# Side-chain changes in a nanobody against a RusA family endonuclease

The target is a RusA family crossover junction endodeoxyribonuclease from Peptoniphilus.

Target sequence: MKYTLTYEIQLPTMNQVIKSNRGNKYAAASQKKKYTKLIAYYTLAQMKKEITKKVDIKCNWYCKDKRTDKDNVSTGIKFILDGLQEAGILKNDGWNEIGYIHHYFYLDKDNPRIVLELQEIQEEI

Starting nanobody (VHH), numbered sequentially rather than by an antibody scheme: QLQLVESGGGLVQAGGSMRLSCAASRNISGYMVGWHRQAPGKQRELVAKIVEENTFYADSVKGRFTISRDNTKNTVYLQMNSLKVEDTAVYYCAAFVPESLKTYWGQGTQVTVSS

The predicted pose of the binder on its target:
């Protein structure tokens, strides 16, 4: 089974997370909670079914420009995984629940977004 | 700002039913609205939430509780059936506004389930 979720939002980069941590610990925790809830909101708007099988993850980042390095962009996966759990789509994000994680990067100035693909893995006997 | 007022709590015997209401001061159709509860000496926990027509329930209440909303009344409901003593708590309504990233809370309503 394959699930596709689209998020027309921008998540904080690693540099923005680091700047928040230097401000104070409450700012960093507040930022994480807010964006986790934002992902949960958009997830639940698109899908309500819990995934109980192990999944491979493909995260497609459509960036408005090339100014942010790919590794800083991909740190947004932390908000995505936390938000999927808060929405009730995933129970956990450990080794038993998550297979491969692939990141792909595209340029799209007019429609920056994140397209998440979750592919259920064939169970091993 | 957004104000939320819970009502419908009270005393009920185990096995009984109760409906909680969360009245909002304005339109909440575009928000994530949920019910949380806090038992004495315990941390606040999520019970149920709704975005549009999609719902989520904590494992402890699945099959017994139903969240719903009436957008014409700016109200979200929690129908609680087959109540257990363990459901005794203060129940809070919360609404997350995606445009501002803010969460608003009601003041809570007490639910007491007697054996």
């Amino acid at each position: 089974m394959k699930y596709t979720l689209t998020y027309e939002i921008q998540l904080p980069t690693m540099n923005q997370v680091i700047k928040s941590n230097r401000g104070n610990k409450y700012a960093a925790a507040s930022q994480k909670k807010k964006y986790t809830k934002l992902i949960a909101y958009y997830t639940l708007a698109q899908m309500k079914k819990e995934i109980t099988k192990k999944v491979d993850i493909k995260c497609n980042w459509y960036c408005k420009d090339k100014r942010t390095d790919k590794d800083n962009v991909s740190t947004g996966i932390k908000f995505i995984l936390d938000g999927l759990q808060e929405a009730g789509i995933l129970k956990n994000d450990g080794w038993n629940e998550i297979g491969y994680i692939h990141h792909y990067f595209y340029l799209d100035k007019d429609n920056p977004r994140i397209v998440l693909e979750l592919q259920e893995i064939q169970e091993e006997i | 700002q957004l104000q939320l007022v819970e009502s419908g709590g009270g005393l009920v015997q185990a096995g009984g039913s109760m409906r909680l209401s969360c009245a909002a001061s304005r339109n909440i159709s575009g928000y994530m609205v949920g019910w949380h509860r806090q038992a004495p000496g315990k941390q606040r926990e999520l019970v149920a939430k709704i975005v549009e027509e999609n719902t989520f329930y904590a494992d402890s209440v699945k099959g017994r509780f139903t969240i719903s909303r009436d957008n014409t009344k700016n109200t979200v409901y929690l129908q609680m059936n087959s109540l257990k003593v363990e459901d005794t708590a203060v129940y809070y309504c919360a609404a997350f506004v995606p445009e501002s990233l803010k969460t608003y809370w009601g003041q809570g309503t007490q639910v007491t389930v007697s054996s």

All structures and binding effects described here are inferred by computation, not measured.

## Variant 1: T55D

The first variant replaces Thr55, in the binder's CDR2, with aspartate and ranks better than the starting design. Threonine only grazes target Leu44 and Lys48, whereas aspartate forms a salt bridge with Lys48, which lies in a loop. The gain probably comes from placing a negative charge beside the lysine without adding much bulk. T55D is kept, and this variant becomes the baseline, the best design so far and the one on which the next change is made.

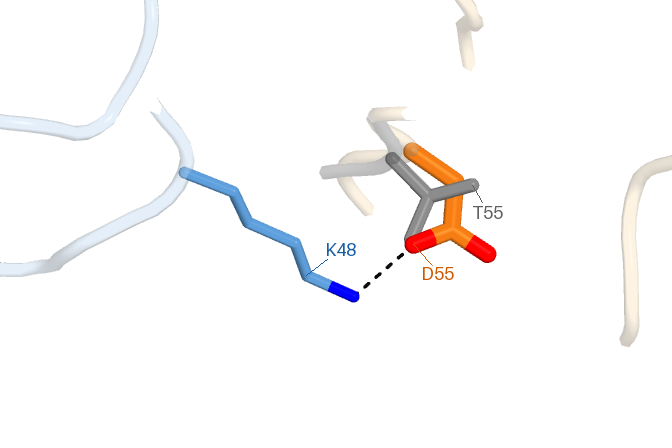
T55D beside target Lys48, with the old side chain in gray, the new one in orange and the target residue in blue. Each close-up shows one of several predicted models, with close polar atoms joined by dashes; the text counts only contacts that most of the models share.

## Variant 2: G30I

Isoleucine in place of Gly30 in CDR1 is expected to hurt binding. Both residues hydrogen-bond to target Tyr41 through their backbone, so the contacts do not explain the loss. The added side chain finds no partner, and its branching may restrict a loop shape that glycine adopts easily. The baseline keeps Gly30.

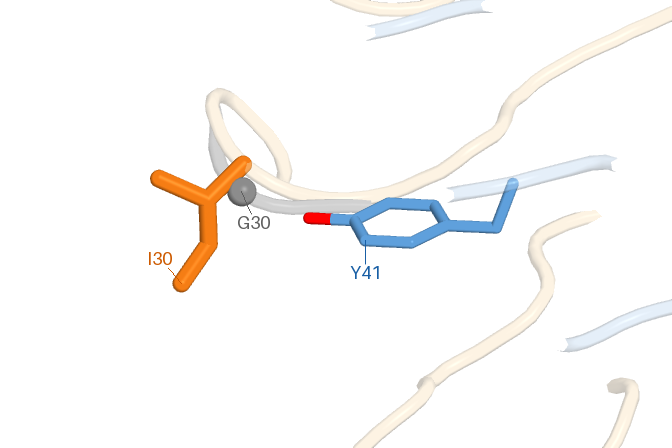
G30I shown with target Tyr41.

## Variant 3: L101G

When Leu101 in CDR3 becomes glycine, predicted affinity falls sharply. Leucine rests against Lys34, Tyr35 and Leu38 on a target helix, while the glycine variant cannot be placed reliably on the target. Removing the side chain presumably gives up this nonpolar packing and may also loosen the loop. The change is dropped.

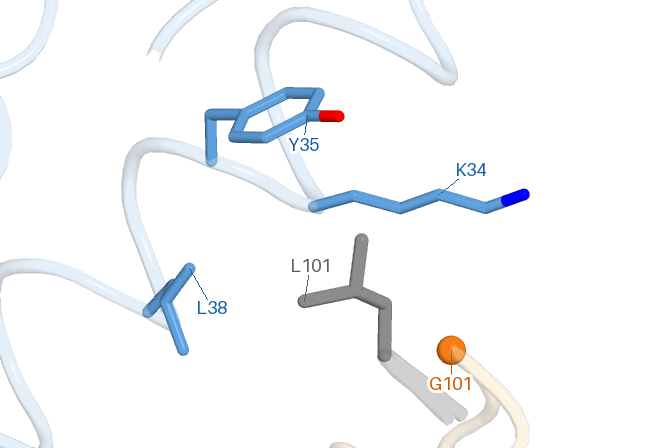
L101G laid onto the baseline's pose, with target Lys34, Tyr35 and Leu38.

## Variant 4: N54I

Exchanging Asn54 in CDR2 for isoleucine is computed to be strongly unfavorable. Asparagine hydrogen-bonds to the backbone of target Leu44 and lies against both Leu44 and Lys48. With isoleucine, no dependable binding arrangement emerges. A hydrocarbon side chain cannot make that hydrogen bond, which is a likely reason for the loss. Asn54 stays.

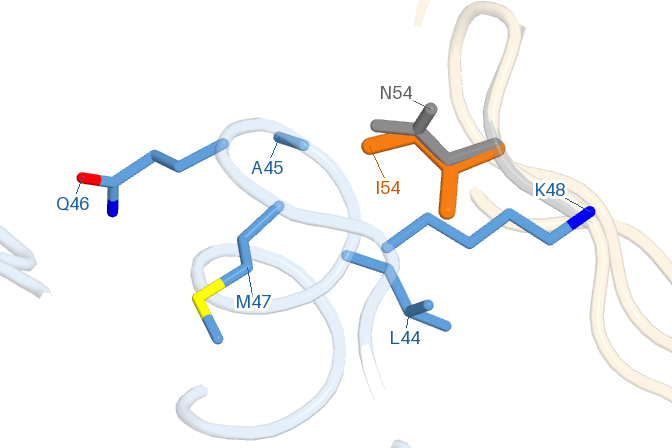
N54I superimposed on the baseline's pose, with target residues Leu44 through Lys48.

## Variant 5: M32L

With leucine replacing Met32 in CDR1, the nanobody ranks far worse than the baseline. Methionine sits against the ring of target Tyr41, but the leucine variant's position on the target is uncertain. Although both residues are hydrophobic, methionine is slender and flexible, while leucine is shorter and forked. Shape may therefore matter here as much as nonpolar character. Met32 is retained.

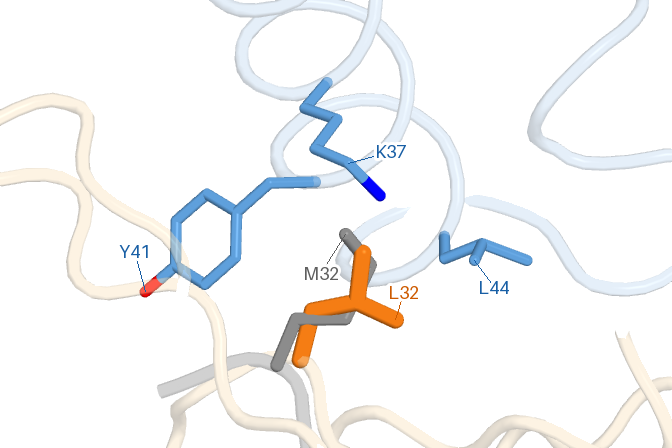
M32L near target Lys37, Tyr41 and Leu44.

## Variant 6: G30L

Changing Gly30 to leucine makes the nanobody less likely to bind, by the model. As with isoleucine, the backbone hydrogen bond to target Tyr41 survives and no contact is added. Leucine branches farther from the backbone than isoleucine does, so the shared cost seems to be bulk or the loss of glycine's flexibility. The baseline is unchanged.

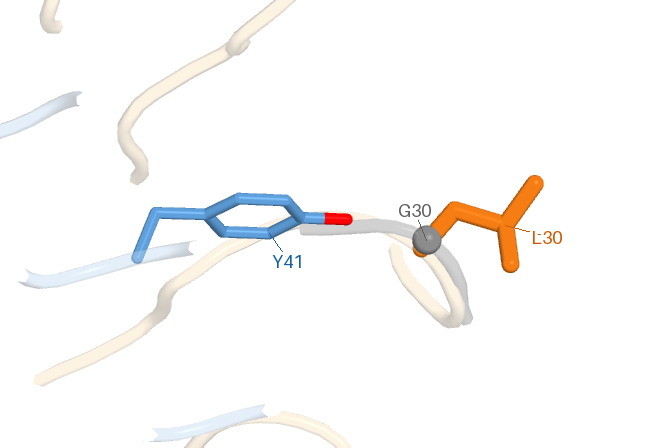
G30L shown with target Tyr41.

## Variant 7: T103E

Glutamate replaces Thr103 in CDR3, and predicted affinity rises. Threonine makes a hydrogen bond to target Lys37. Glutamate lies along that lysine and forms salt bridges with both it and target Lys33, so its reach and negative charge appear to suit this basic patch.

Contacts also appear elsewhere and may contribute: binder Met32 meets target Ala40, and binder Lys62 forms a salt bridge with target Glu50. T103E joins T55D in the baseline.

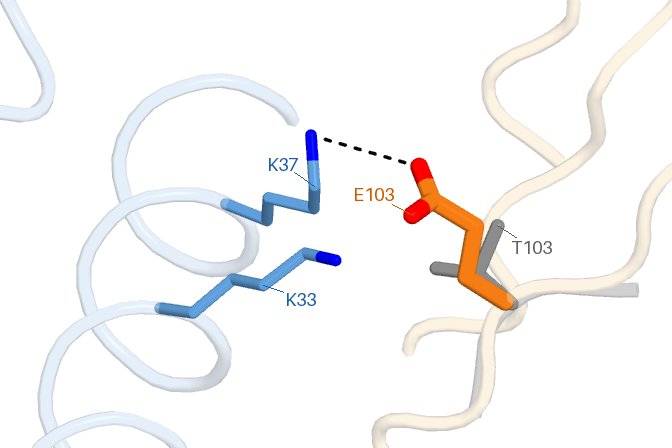
T103E beside target Lys33 and Lys37.

## Variant 8: N54L

Leucine in place of Asn54 ranks far worse. The model finds no convincing complex, whereas asparagine is anchored to the backbone of target Leu44. Leucine resembles asparagine in outline but lacks its amide, suggesting that a similar shape is not enough without the polar group. The change is not carried forward.

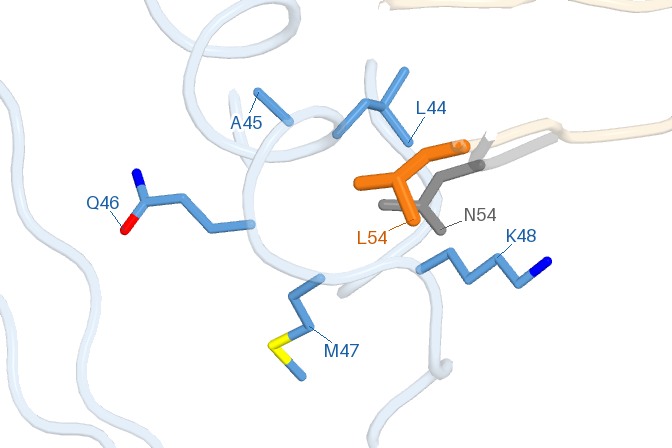
N54L with target residues Leu44 through Lys48.

## Variant 9: N54Q

Lengthening Asn54 to glutamine is expected to hurt binding severely. Glutamine retains the amide, yet this variant also lacks a reliable placement. Hydrogen bonds depend on distance and direction, and the extra methylene may carry the amide past the backbone of target Leu44. Together, the isoleucine, leucine and glutamine results suggest that the site needs both the polarity and the short reach of Asn54, which remains in the baseline.

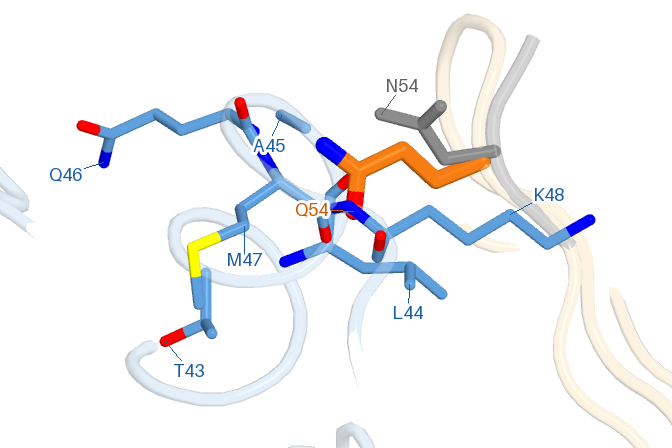
N54Q laid onto the baseline's pose, with target residues Thr43 through Lys48.

## Variant 10: D55W

Substituting tryptophan for Asp55 in CDR2 is computed to be unfavorable. The salt bridge to target Lys48 gives way to packing against the same lysine. An indole ring can lie comfortably along a lysine side chain, but here that contact seems to be worth less than the charge pair. Asp55 is kept.

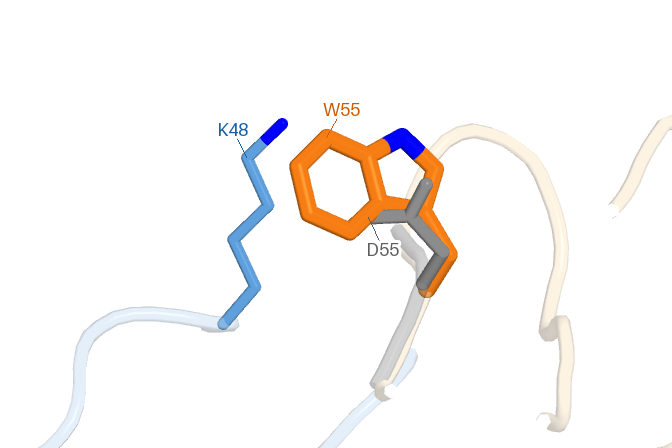
D55W beside target Lys48.

## Variant 11: D55N

Asp55 becomes asparagine, and predicted affinity falls steeply. The neutral amide loses the salt bridge and only brushes target Leu44 and Lys48. Gains elsewhere do not compensate: binder Lys49 picks up packing against target Leu44 and a salt bridge with target Glu86, and binder Asn54 adds a hydrogen bond to the backbone of target Ala45.

Because asparagine and aspartate are nearly the same size, the comparison points to charge, in agreement with the lower ranking of threonine and tryptophan. Tryptophan may lose less than asparagine because it still packs against the lysine. The baseline retains Asp55.

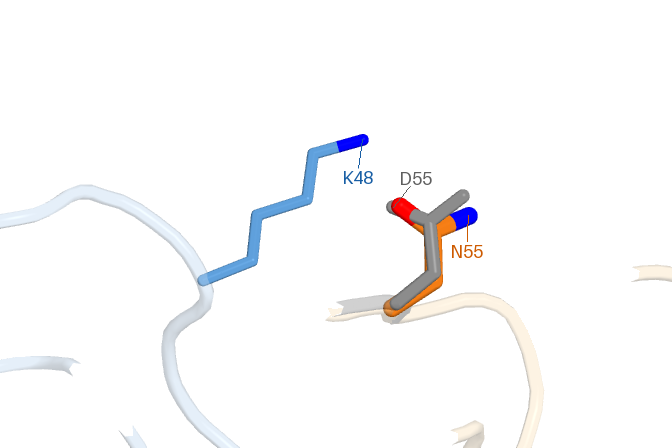
D55N beside target Lys48.

## Variant 12: F56L

Replacing Phe56 in CDR2 with leucine gives a variant that ranks better. Both side chains rest on target Ala87 and Gly88, where a helix runs into a loop, so the contacts alone do not account for the gain. These small target residues leave the backbone close to the surface, and leucine may fit against it more easily than a rigid ring does. F56L enters the baseline alongside T55D and T103E.

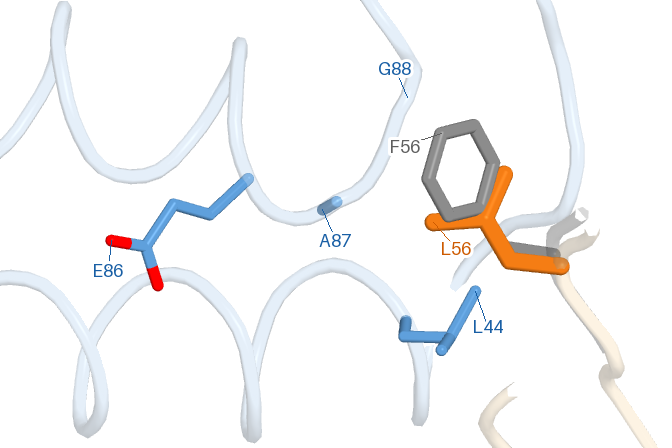
F56L with target Leu44, Glu86, Ala87 and Gly88.

## Variant 13: P98L

By the model, the nanobody is much less likely to bind when Pro98 in CDR3 becomes leucine. Proline lies against target Tyr41, and the leucine variant has no well-defined bound position. Proline both packs well on aromatic rings and restricts its own backbone, so the change could disturb the contact, the shape of CDR3 or both. Pro98 stays.

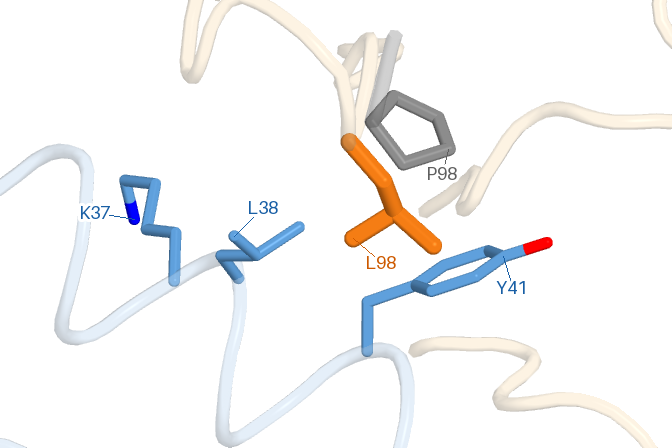
P98L superimposed on the baseline's pose, with target Lys37, Leu38 and Tyr41.

## Variant 14: L101Q

Glutamine in place of Leu101 ranks worse than the baseline. It still reaches target Lys34 and Leu38 but loses the contact with Tyr35. Its methylene groups probably preserve part of leucine's packing, which would explain a milder penalty than glycine's, while its polar tip is a poorer match for the surface. Leu101 is retained.

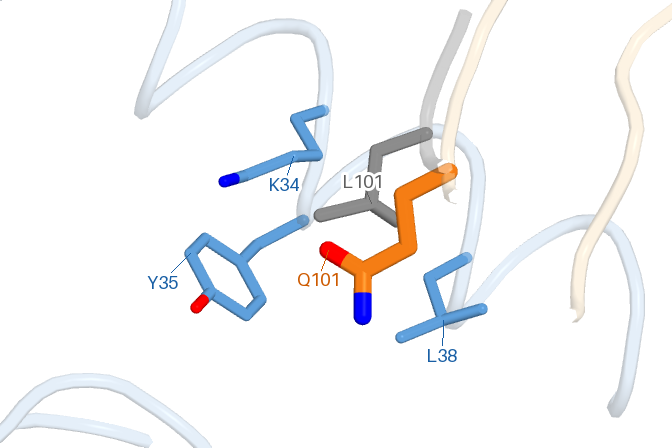
L101Q with target Lys34, Tyr35 and Leu38.

## Variant 15: V51F

Enlarging Val51 in CDR2 to phenylalanine is computed to be highly unfavorable. Valine nestles against target Tyr41, Leu44 and Ala45, on neighboring turns of a helix. The phenylalanine variant yields no trustworthy complex, plausibly because the ring is too large for the space that valine fills. The change is set aside.

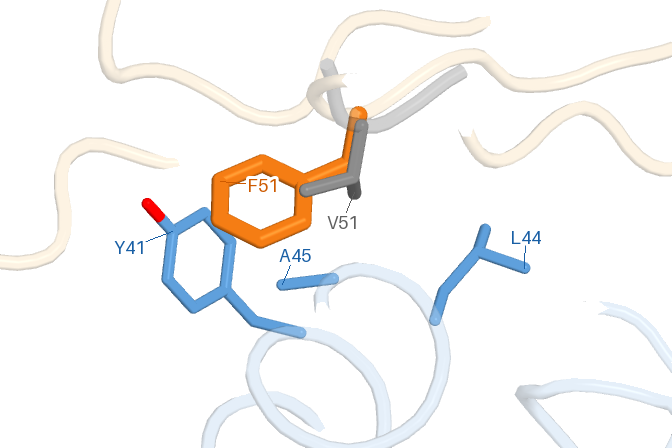
V51F laid onto the baseline's pose, with target Tyr41, Leu44 and Ala45.

## Variant 16: L101D

Predicted affinity falls greatly when aspartate replaces Leu101. Leucine covers target Lys34, Tyr35 and Leu38, but with aspartate the model cannot settle on a binding geometry. Despite the nearby lysine, this site appears to call for nonpolar packing. Aspartate offers little of it, and a carboxylate is costly to withdraw from water. The baseline keeps Leu101.

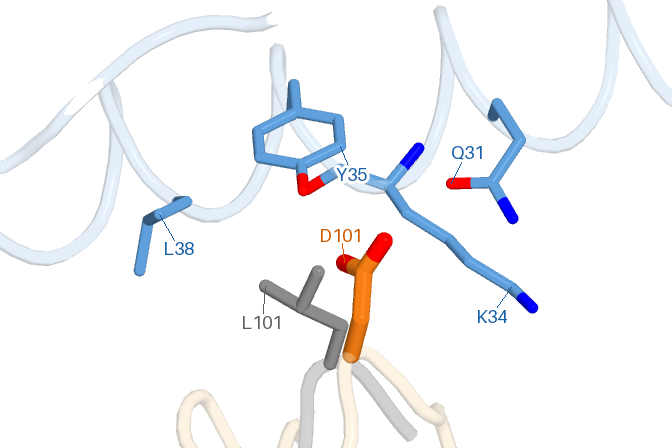
L101D superimposed on the baseline's pose, with target Gln31, Lys34, Tyr35 and Leu38.

## The design with T55D, F56L and T103E

The best design of the series carries T55D, F56L and T103E. It ranks far better than the starting nanobody, and its interface is predicted with confidence.

Final sequence: QLQLVESGGGLVQAGGSMRLSCAASRNISGYMVGWHRQAPGKQRELVAKIVEENDLYADSVKGRFTISRDNTKNTVYLQMNSLKVEDTAVYYCAAFVPESLKEYWGQGTQVTVSS

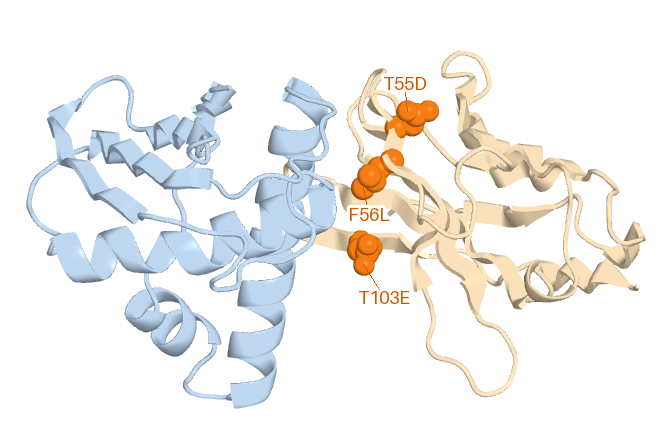
The whole final complex, with the target in pale blue, the binder in pale orange and the side chains changed by T55D, F56L and T103E as orange spheres.

## What this target wants from a binder

The predictions favor close, mostly nonpolar packing along the target's helical surface from Lys34 to Ala45. Target Tyr41 is central: binder Met32, Val51, Phe96 and Pro98 gather around it, and the backbone of Gly30 hydrogen-bonds to it. The preferred side chains are a flexible methionine at binder position 32, a compact valine at 51, proline at 98 and a hydrophobic leucine at 101. Glycine is favored at 30, and the short amide of asparagine at 54, where it reaches the backbone of target Leu44. Against target Ala87 and Gly88, leucine at binder position 56 is preferred to phenylalanine.

Around this core, the predictions favor acidic residues facing target lysines, with Asp55 opposite Lys48 and Glu103 opposite Lys37. Both salt bridges persist in the final model, whereas those to target Lys33 and Glu50 do not. Binder Lys49 also hydrogen-bonds to the backbone of target Glu86, and framework Asp59 pairs with target Lys91, although binder Lys62 brings a like charge close to that lysine. These three binder residues and Phe96 are not varied, so their individual contributions are untested.

The predictions argue against adding bulk at binder positions 30 and 51, putting leucine at 32 or 98, lengthening or removing the amide at 54, neutralizing 55, and making 101 tiny, polar or charged. Even conservative changes such as M32L, N54Q and D55N carry large computed penalties, so each side chain is best chosen for the reach, shape and charge of its particular site.